Designing a minibinder against a Thalassobaculum cytochrome c

The starting design is a 65-residue minibinder that lays a strand and several loops against its target, a cytochrome c (mono- and diheme variants family) from Thalassobaculum.

Target: MSIEEADREDGNRPDDTVMRLGSEIYATQCAACHGPEGKGVPGMFATLAGSSLVHARNPTTLIRLVLDGARAVPTDRYPTPVAMPAFDWKLSDAELAATPSYVRNAFGNDAEAVSEEAVADIRGGE

Starting design: LIIYDEDEEIDWSELKKDPEIKVLVIPDPKGDYENNPPVVFIKDSSGKFEAYLAFSEEELKALIQ

The binder's fourth strand forms backbone hydrogen bonds with target Arg71, while its third strand rests on target helix residues Thr61 and Leu65. Binder loops cover the target from Pro42 to Thr47 and around Ser52, and the binder's second helix meets target Val73. All structures and binding effects here are computed, not measured.

Each step changes the parent, the best binder so far.

Step 1. Binder Asp7 hydrogen-bonds to the backbone of target Arg57, Phe55 covers target Gly43, Met44 and Phe45, and Glu59 touches target Val73 and Thr75. With Asp7→Asn/Phe55→Tyr/Glu59→Asp, does the binder become less sticky? Prediction: No, about equally sticky, so the parent stays. Tyr55 adds hydrogen bonds to the target backbone at Met44 and Ala46, while the shorter Asp59 loses target Thr75. Gain and loss may cancel.

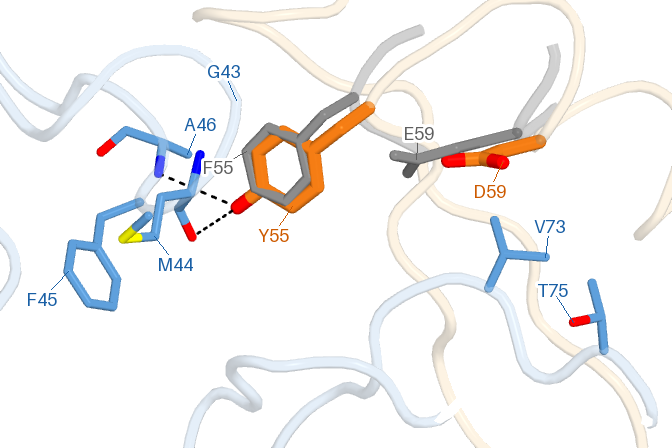
Phe55→Tyr/Glu59→Asp near target Met44, Ala46, Val73 and Thr75, with old side chains gray, new ones orange and target residues blue. These views use one predicted model apiece and draw its polar contacts as dashes; the description keeps to bonds found in a majority of the models.

Step 2. Binder Glu6 lies against target Ser52, Leu53 and Ala56, and Glu34 against target Pro42 and Gly43. Binder Lys16 grazes target Glu126, and Tyr33 has no steady partner. Does binding rise after Glu6→Val/Lys16→Leu/Tyr33→Phe/Glu34→Pro? Prediction: No, it stays flat, and the changes are dropped. Val6 loses target Ser52. Pro34 keeps both contacts, including a backbone hydrogen bond to target Gly43, suggesting that this position needs no charge.

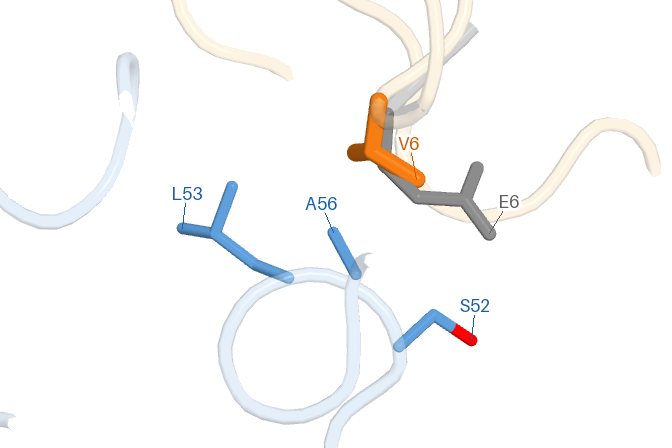
Glu6→Val beside target Ser52, Leu53 and Ala56.

Step 3. Binder Phe41 rests on target Thr61 and Ala51 on target Ala70, with Glu6 by target Leu53 and Glu59 by target Val73. Would Glu6→Asp/Phe41→His/Ala51→Met/Glu59→Gln make the binder better? Prediction: Probably not; it looks far worse and is discarded. The variant cannot be placed reliably on the target. Methionine may crowd the paired strand, or histidine may pack less well than phenylalanine, but no single change can be blamed.

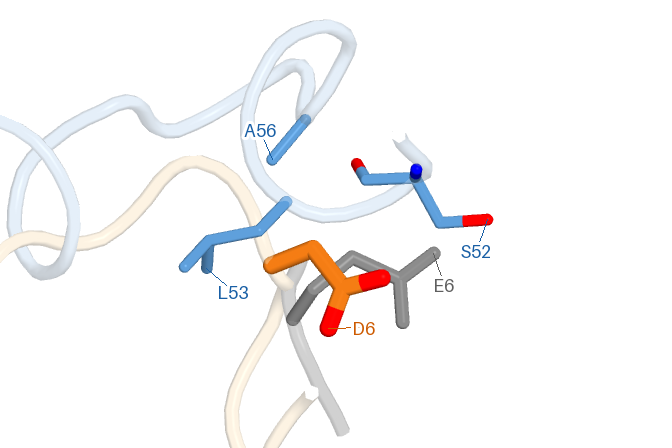
Glu6→Asp, laid onto the parent's pose, beside target Ser52, Leu53 and Ala56.

Step 4. Binder Ala51 also pairs its backbone with target Arg71, while Lys16 skims target Glu126 and Phe55 covers the target's Met44 loop. Does Lys16→Glu/Ala51→Pro/Phe55→Tyr make the binder less sticky? Prediction: No, about as sticky as the parent, which stays. Pro51 keeps the pairing and adds contact with target Leu65 and Asp68, and Tyr55 again bonds to the loop's backbone. These extra contacts bring no clear predicted gain.

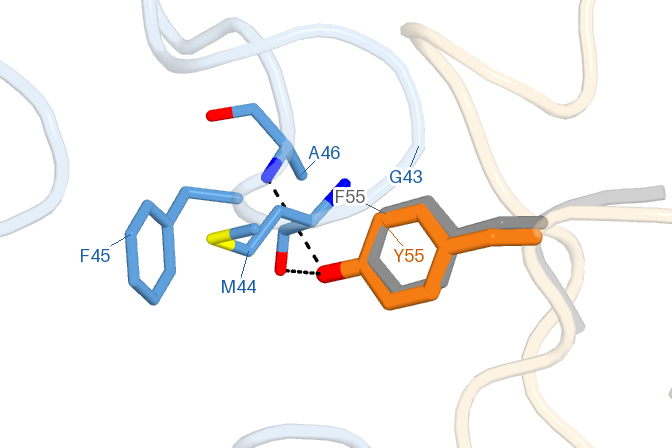
Phe55→Tyr beside target Gly43, Met44, Phe45 and Ala46.

Step 5. Binder Pro27 touches target Leu53 and makes a backbone hydrogen bond to target Ser52, while Pro37 sits on target Ala46. Can you determine whether binding rises after Pro27→Gln/Pro37→Ile? Prediction: It stays flat, and neither change is kept. Gln27 lets go and binder Glu34 loses its contacts, but binder Glu6 and Glu8 gain hydrogen bonds to target Ser52 and Asn58, respectively. The loops seem able to trade contacts.

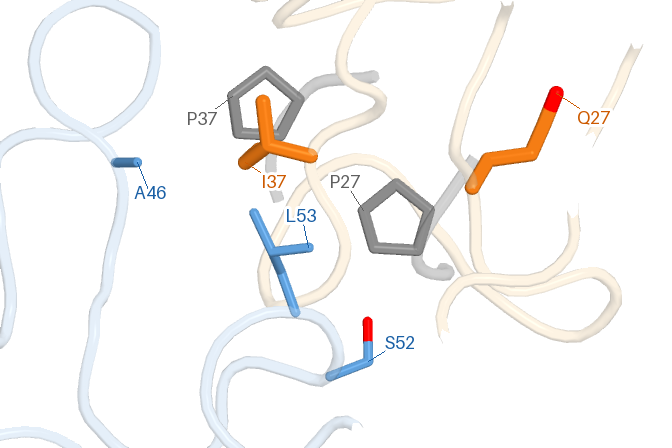
Pro27→Gln/Pro37→Ile near target Ala46, Ser52 and Leu53.

Step 6. Binder Glu6 sits on the target's Leu53 patch, whereas Leu15, Glu20 and Ala62 make no lasting contact. Would Glu6→Pro/Leu15→Gly/Glu20→Asn/Ala62→Lys improve the binder? Prediction: Probably not; it looks unchanged, and the parent stays. Pro6 only brushes the patch, while Lys62 reaches target Val73, perhaps making up the difference.

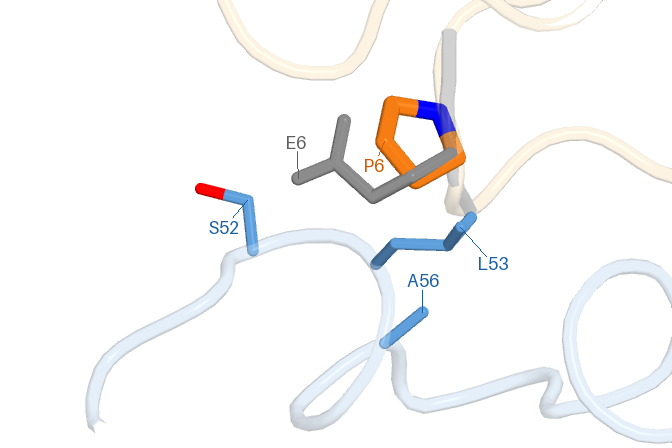
Glu6→Pro beside target Ser52, Leu53 and Ala56.

Step 7. Binder loop residues Glu8 and Glu9 only graze target Asn58. With Glu8→His/Glu9→Gln, does the binder become less sticky? Prediction: No, about equally sticky, and the changes are set aside. Both replacements touch target Asn58 just as lightly, so these peripheral charges probably matter little.

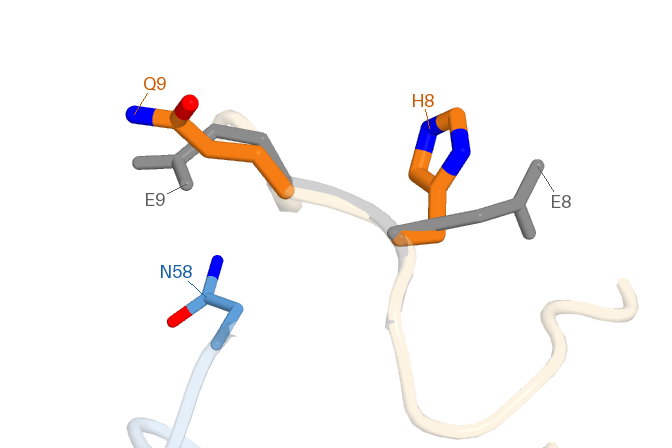
Glu8→His/Glu9→Gln near target Asn58.

Step 8. Binder Asn35 hydrogen-bonds to target Thr47 through both backbone and side chain. Binder Glu6 meets target Leu53, and Ala51 meets target Ala70 and Arg71. Does binding rise after Glu6→Thr/Asn35→Met/Ala51→Lys? Prediction: No, it falls sharply, and the parent stays. No dependable bound arrangement emerges. Methionine cannot reproduce asparagine's polar contact, and lysine puts another long side chain at position 51; either could be responsible.

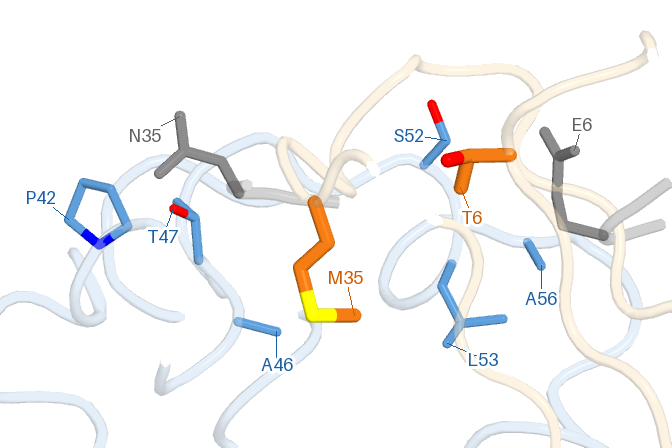
Glu6→Thr/Asn35→Met, laid onto the parent's pose, near target Thr47, Ser52 and Leu53.

Step 9. Binder Glu34 and Asn35 hold the target loop at Gly43 and Thr47, Val39 rests on target Leu65, and Lys48 skims target Asp68. Would Glu34→Phe/Asn35→Ile/Val39→Tyr/Lys48→Tyr make the binder better? Prediction: Probably not; it looks far worse and is dropped. Its position on the target is too uncertain to read contacts from. Losing Asn35 is again a suspect, as is the bulk of the new aromatic rings.

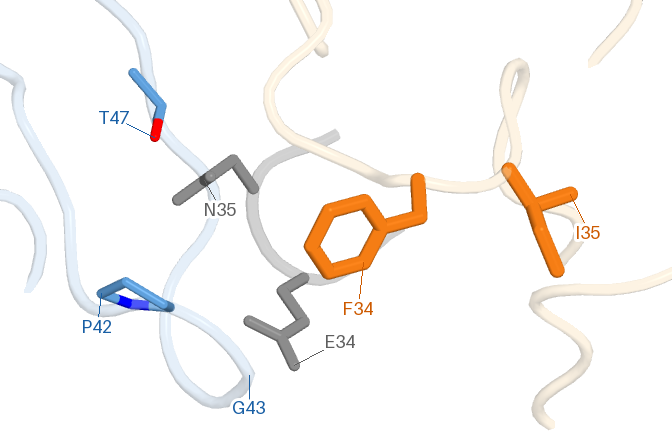
Glu34→Phe/Asn35→Ile, laid onto the parent's pose, near target Pro42, Gly43 and Thr47.

Step 10. Binder Glu50 forms a salt bridge with target Arg71, Trp12 leans on target Arg64, and Glu6 touches target Ser52, Leu53 and Ala56. Does Glu6→Leu/Trp12→Phe/Glu50→Gln make the binder less sticky? Prediction: No, it becomes stickier, and this variant is the new parent. Leu6 keeps target Ser52 and Leu53, Phe12 keeps target Arg64, and Gln50 merely brushes target Arg71. Binder Pro29 gains target Ser52, and Val39 gains target Thr61. The salt bridge appears dispensable and the binder may settle more favorably, though no one change is isolated.

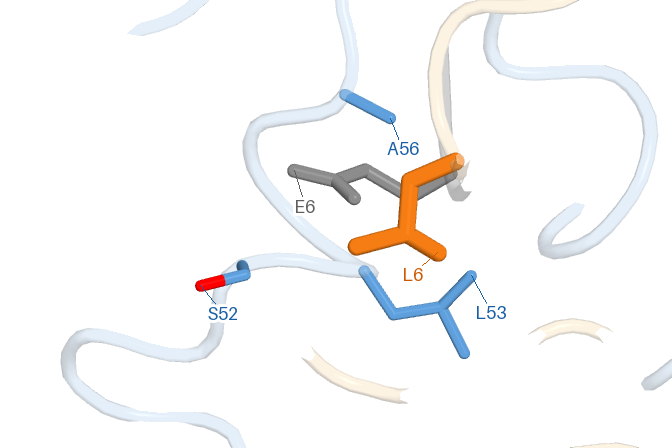
Glu6→Leu beside target Ser52, Leu53 and Ala56.

Step 11. Binder Phe12, Phe41 and Ala51 lie against target Arg64, Thr61 and Ala70, respectively. Does binding rise after Phe12→His/Phe41→Met/Ala51→Val? Prediction: No, it falls, so the parent stays. Val51 preserves the backbone pairing, but His12 and Met41 hardly reach target Arg64, and binder Val39 loses target Leu65. Looser packing on the target helix is a likely cause.

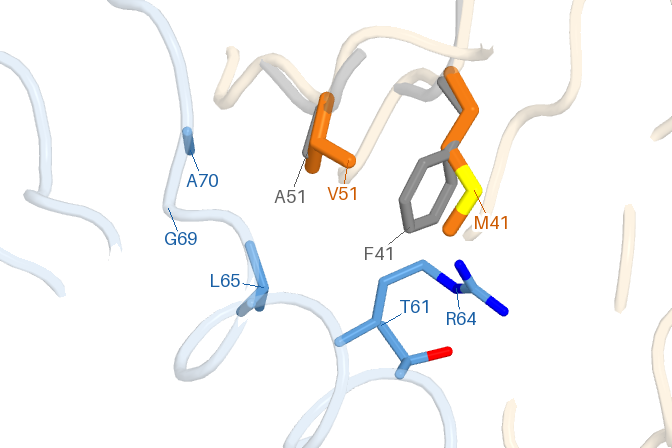
Phe41→Met/Ala51→Val near target Thr61, Arg64, Leu65 and Ala70.

Step 12. Binder Ile26 grazes target Thr61, while Glu34 touches target Pro42 and pairs its backbone with target Gly43. Would Ile26→Phe/Glu34→Asp improve the binder? Prediction: Probably not; it looks worse and is not kept. Phe26 finds no steady partner, and Asp34 loses the backbone bond. That bond also vanishes in step 5 without a penalty, so its loss alone does not explain the result.

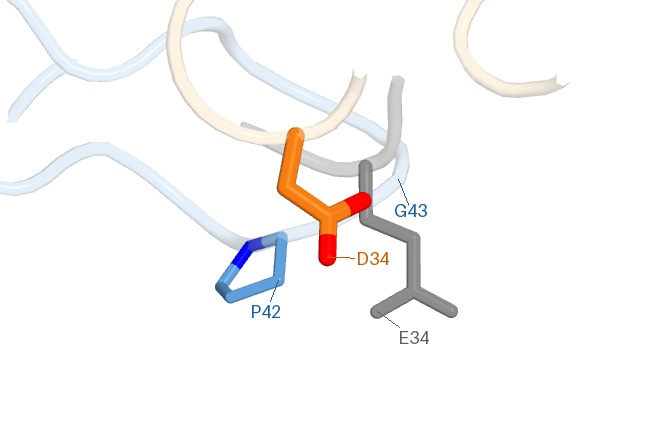
Glu34→Asp beside target Pro42 and Gly43.

Step 13. Binder Leu6 touches target Ser52 and Leu53, Phe12 meets target Arg64, Ser13 skims target Gly125, and Ile2 has no steady contact. With Ile2→Arg/Leu6→Glu/Phe12→Trp/Ser13→Glu, does the binder become less sticky? Prediction: No, about equally sticky, and the parent stays. Glu6 and Trp12 resume their starting contacts, and binder Lys16 bonds to the backbone of target Gly125. This hints that Gln50 matters in step 10, although Arg2 or Glu13 could be masking a loss.

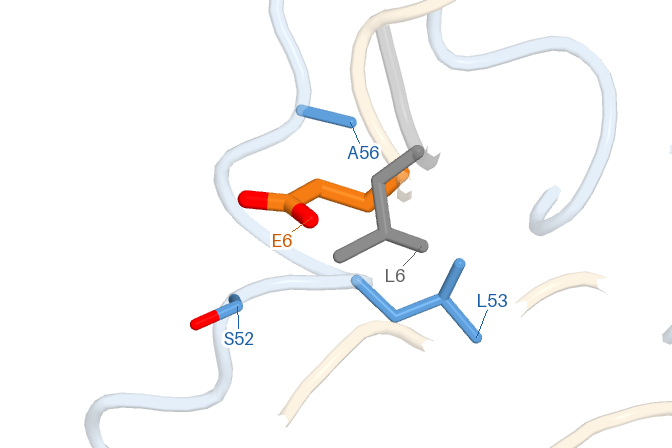
Leu6→Glu beside target Ser52, Leu53 and Ala56.

Step 14. Binder Phe12 rests on target Arg64, and Glu59 on target Val73 and Thr75. Can you determine whether binding rises after Phe12→Trp/Glu59→Tyr? Prediction: It stays flat, and neither change is kept. Both larger residues keep the same partners, suggesting that these sites accept extra bulk without rewarding it.

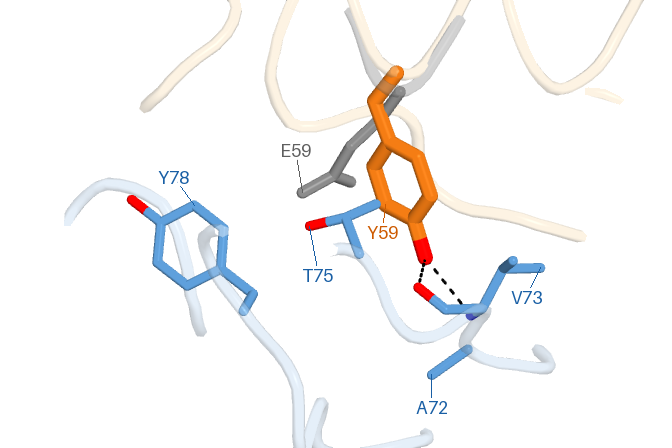
Glu59→Tyr near target Ala72, Val73, Thr75 and Tyr78.

Step 15. Binder Leu6 sits on target Ser52 and Leu53, and Ala51 on target Ala70. Binder Lys48 only brushes target Asp68 and Glu126, as Ala62 does target Val73. Would Leu6→Ile/Lys48→Arg/Ala51→Pro/Ala62→Leu make the binder better? Prediction: Probably, yes, and it becomes the parent. Arg48 forms salt bridges with both target acids, despite nearing positive target Arg64. Pro51 nestles against target Leu65 and Asp68, Leu62 covers target Val73, and Ile6 keeps leucine's contacts. Since the variant with Pro51 is flat in step 4, arginine's broad charged group and Leu62's nonpolar reach are plausible contributors.

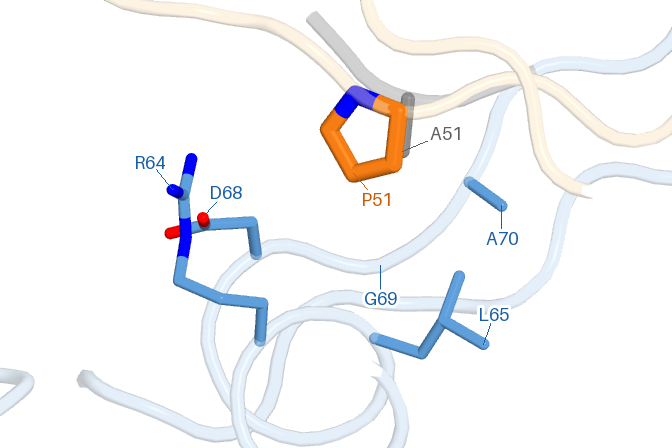
Ala51→Pro near target Leu65, Asp68 and Ala70.

Step 16. Binder Ile2, on the first strand, has no steady partner, and Ser13, on the first helix, grazes target Gly125. Does Ile2→Arg/Ser13→Asp make the binder less sticky? Prediction: No, it becomes stickier, and both changes are kept. Asp13 hydrogen-bonds to the backbone of target Glu126 despite their like charges, and binder Lys16 settles against the same residue. Securing the target's tail may outweigh losses elsewhere, including binder Asn35's side-chain bond to target Thr47 and Phe12's contact with target Arg64. Arg2 has no steady contact but could help indirectly.

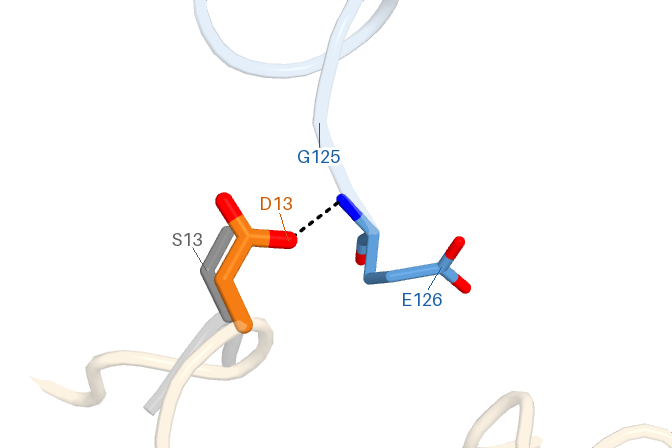
Ser13→Asp beside target Gly125 and Glu126.

The best design combines steps 10, 15 and 16 and is predicted to bind far better than the start. It carries Ile2→Arg/Glu6→Ile/Trp12→Phe/Ser13→Asp/Lys48→Arg/Glu50→Gln/Ala51→Pro/Ala62→Leu.

Final design: LRIYDIDEEIDFDELKKDPEIKVLVIPDPKGDYENNPPVVFIKDSSGRFQPYLAFSEEELKLLIQ

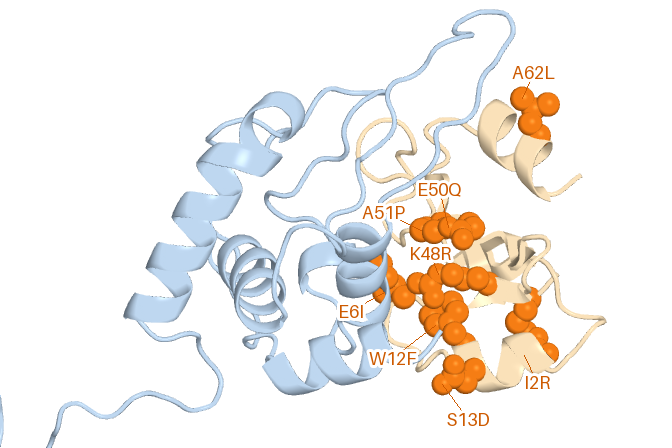
The whole final complex, with the target pale blue, the binder pale orange and side chains that differ from the start as orange spheres.

What does this target want from a binder? The predictions favor a strand paired with the backbone of target Arg71, with compact proline or alanine at binder position 51; neutral glutamine serves at 50. They favor binder Val39 and Phe41 against the target helix from Thr61 to Leu65, with phenylalanine or tryptophan at 12. Binder Asn35 and an aromatic ring at 55 hold the target's Gly43 to Thr47 loop.

Around that core, the favored design has Arg48 bridging target Asp68 and Glu126, Asp13 bonding to the target's tail, and nonpolar Leu62 on target Val73. Each arrives with other changes, so its own share is uncertain. Binder positions 6, 8, 9 and 59 tolerate varied side chains.

The predictions disfavor combinations that put methionine, lysine or valine at binder position 51, replace Phe41, or make Asn35 nonpolar, as well as the pair Ile26→Phe/Glu34→Asp. They also caution against judging by contacts alone, since a variant can gain hydrogen bonds and stay level, or lose a salt bridge and improve.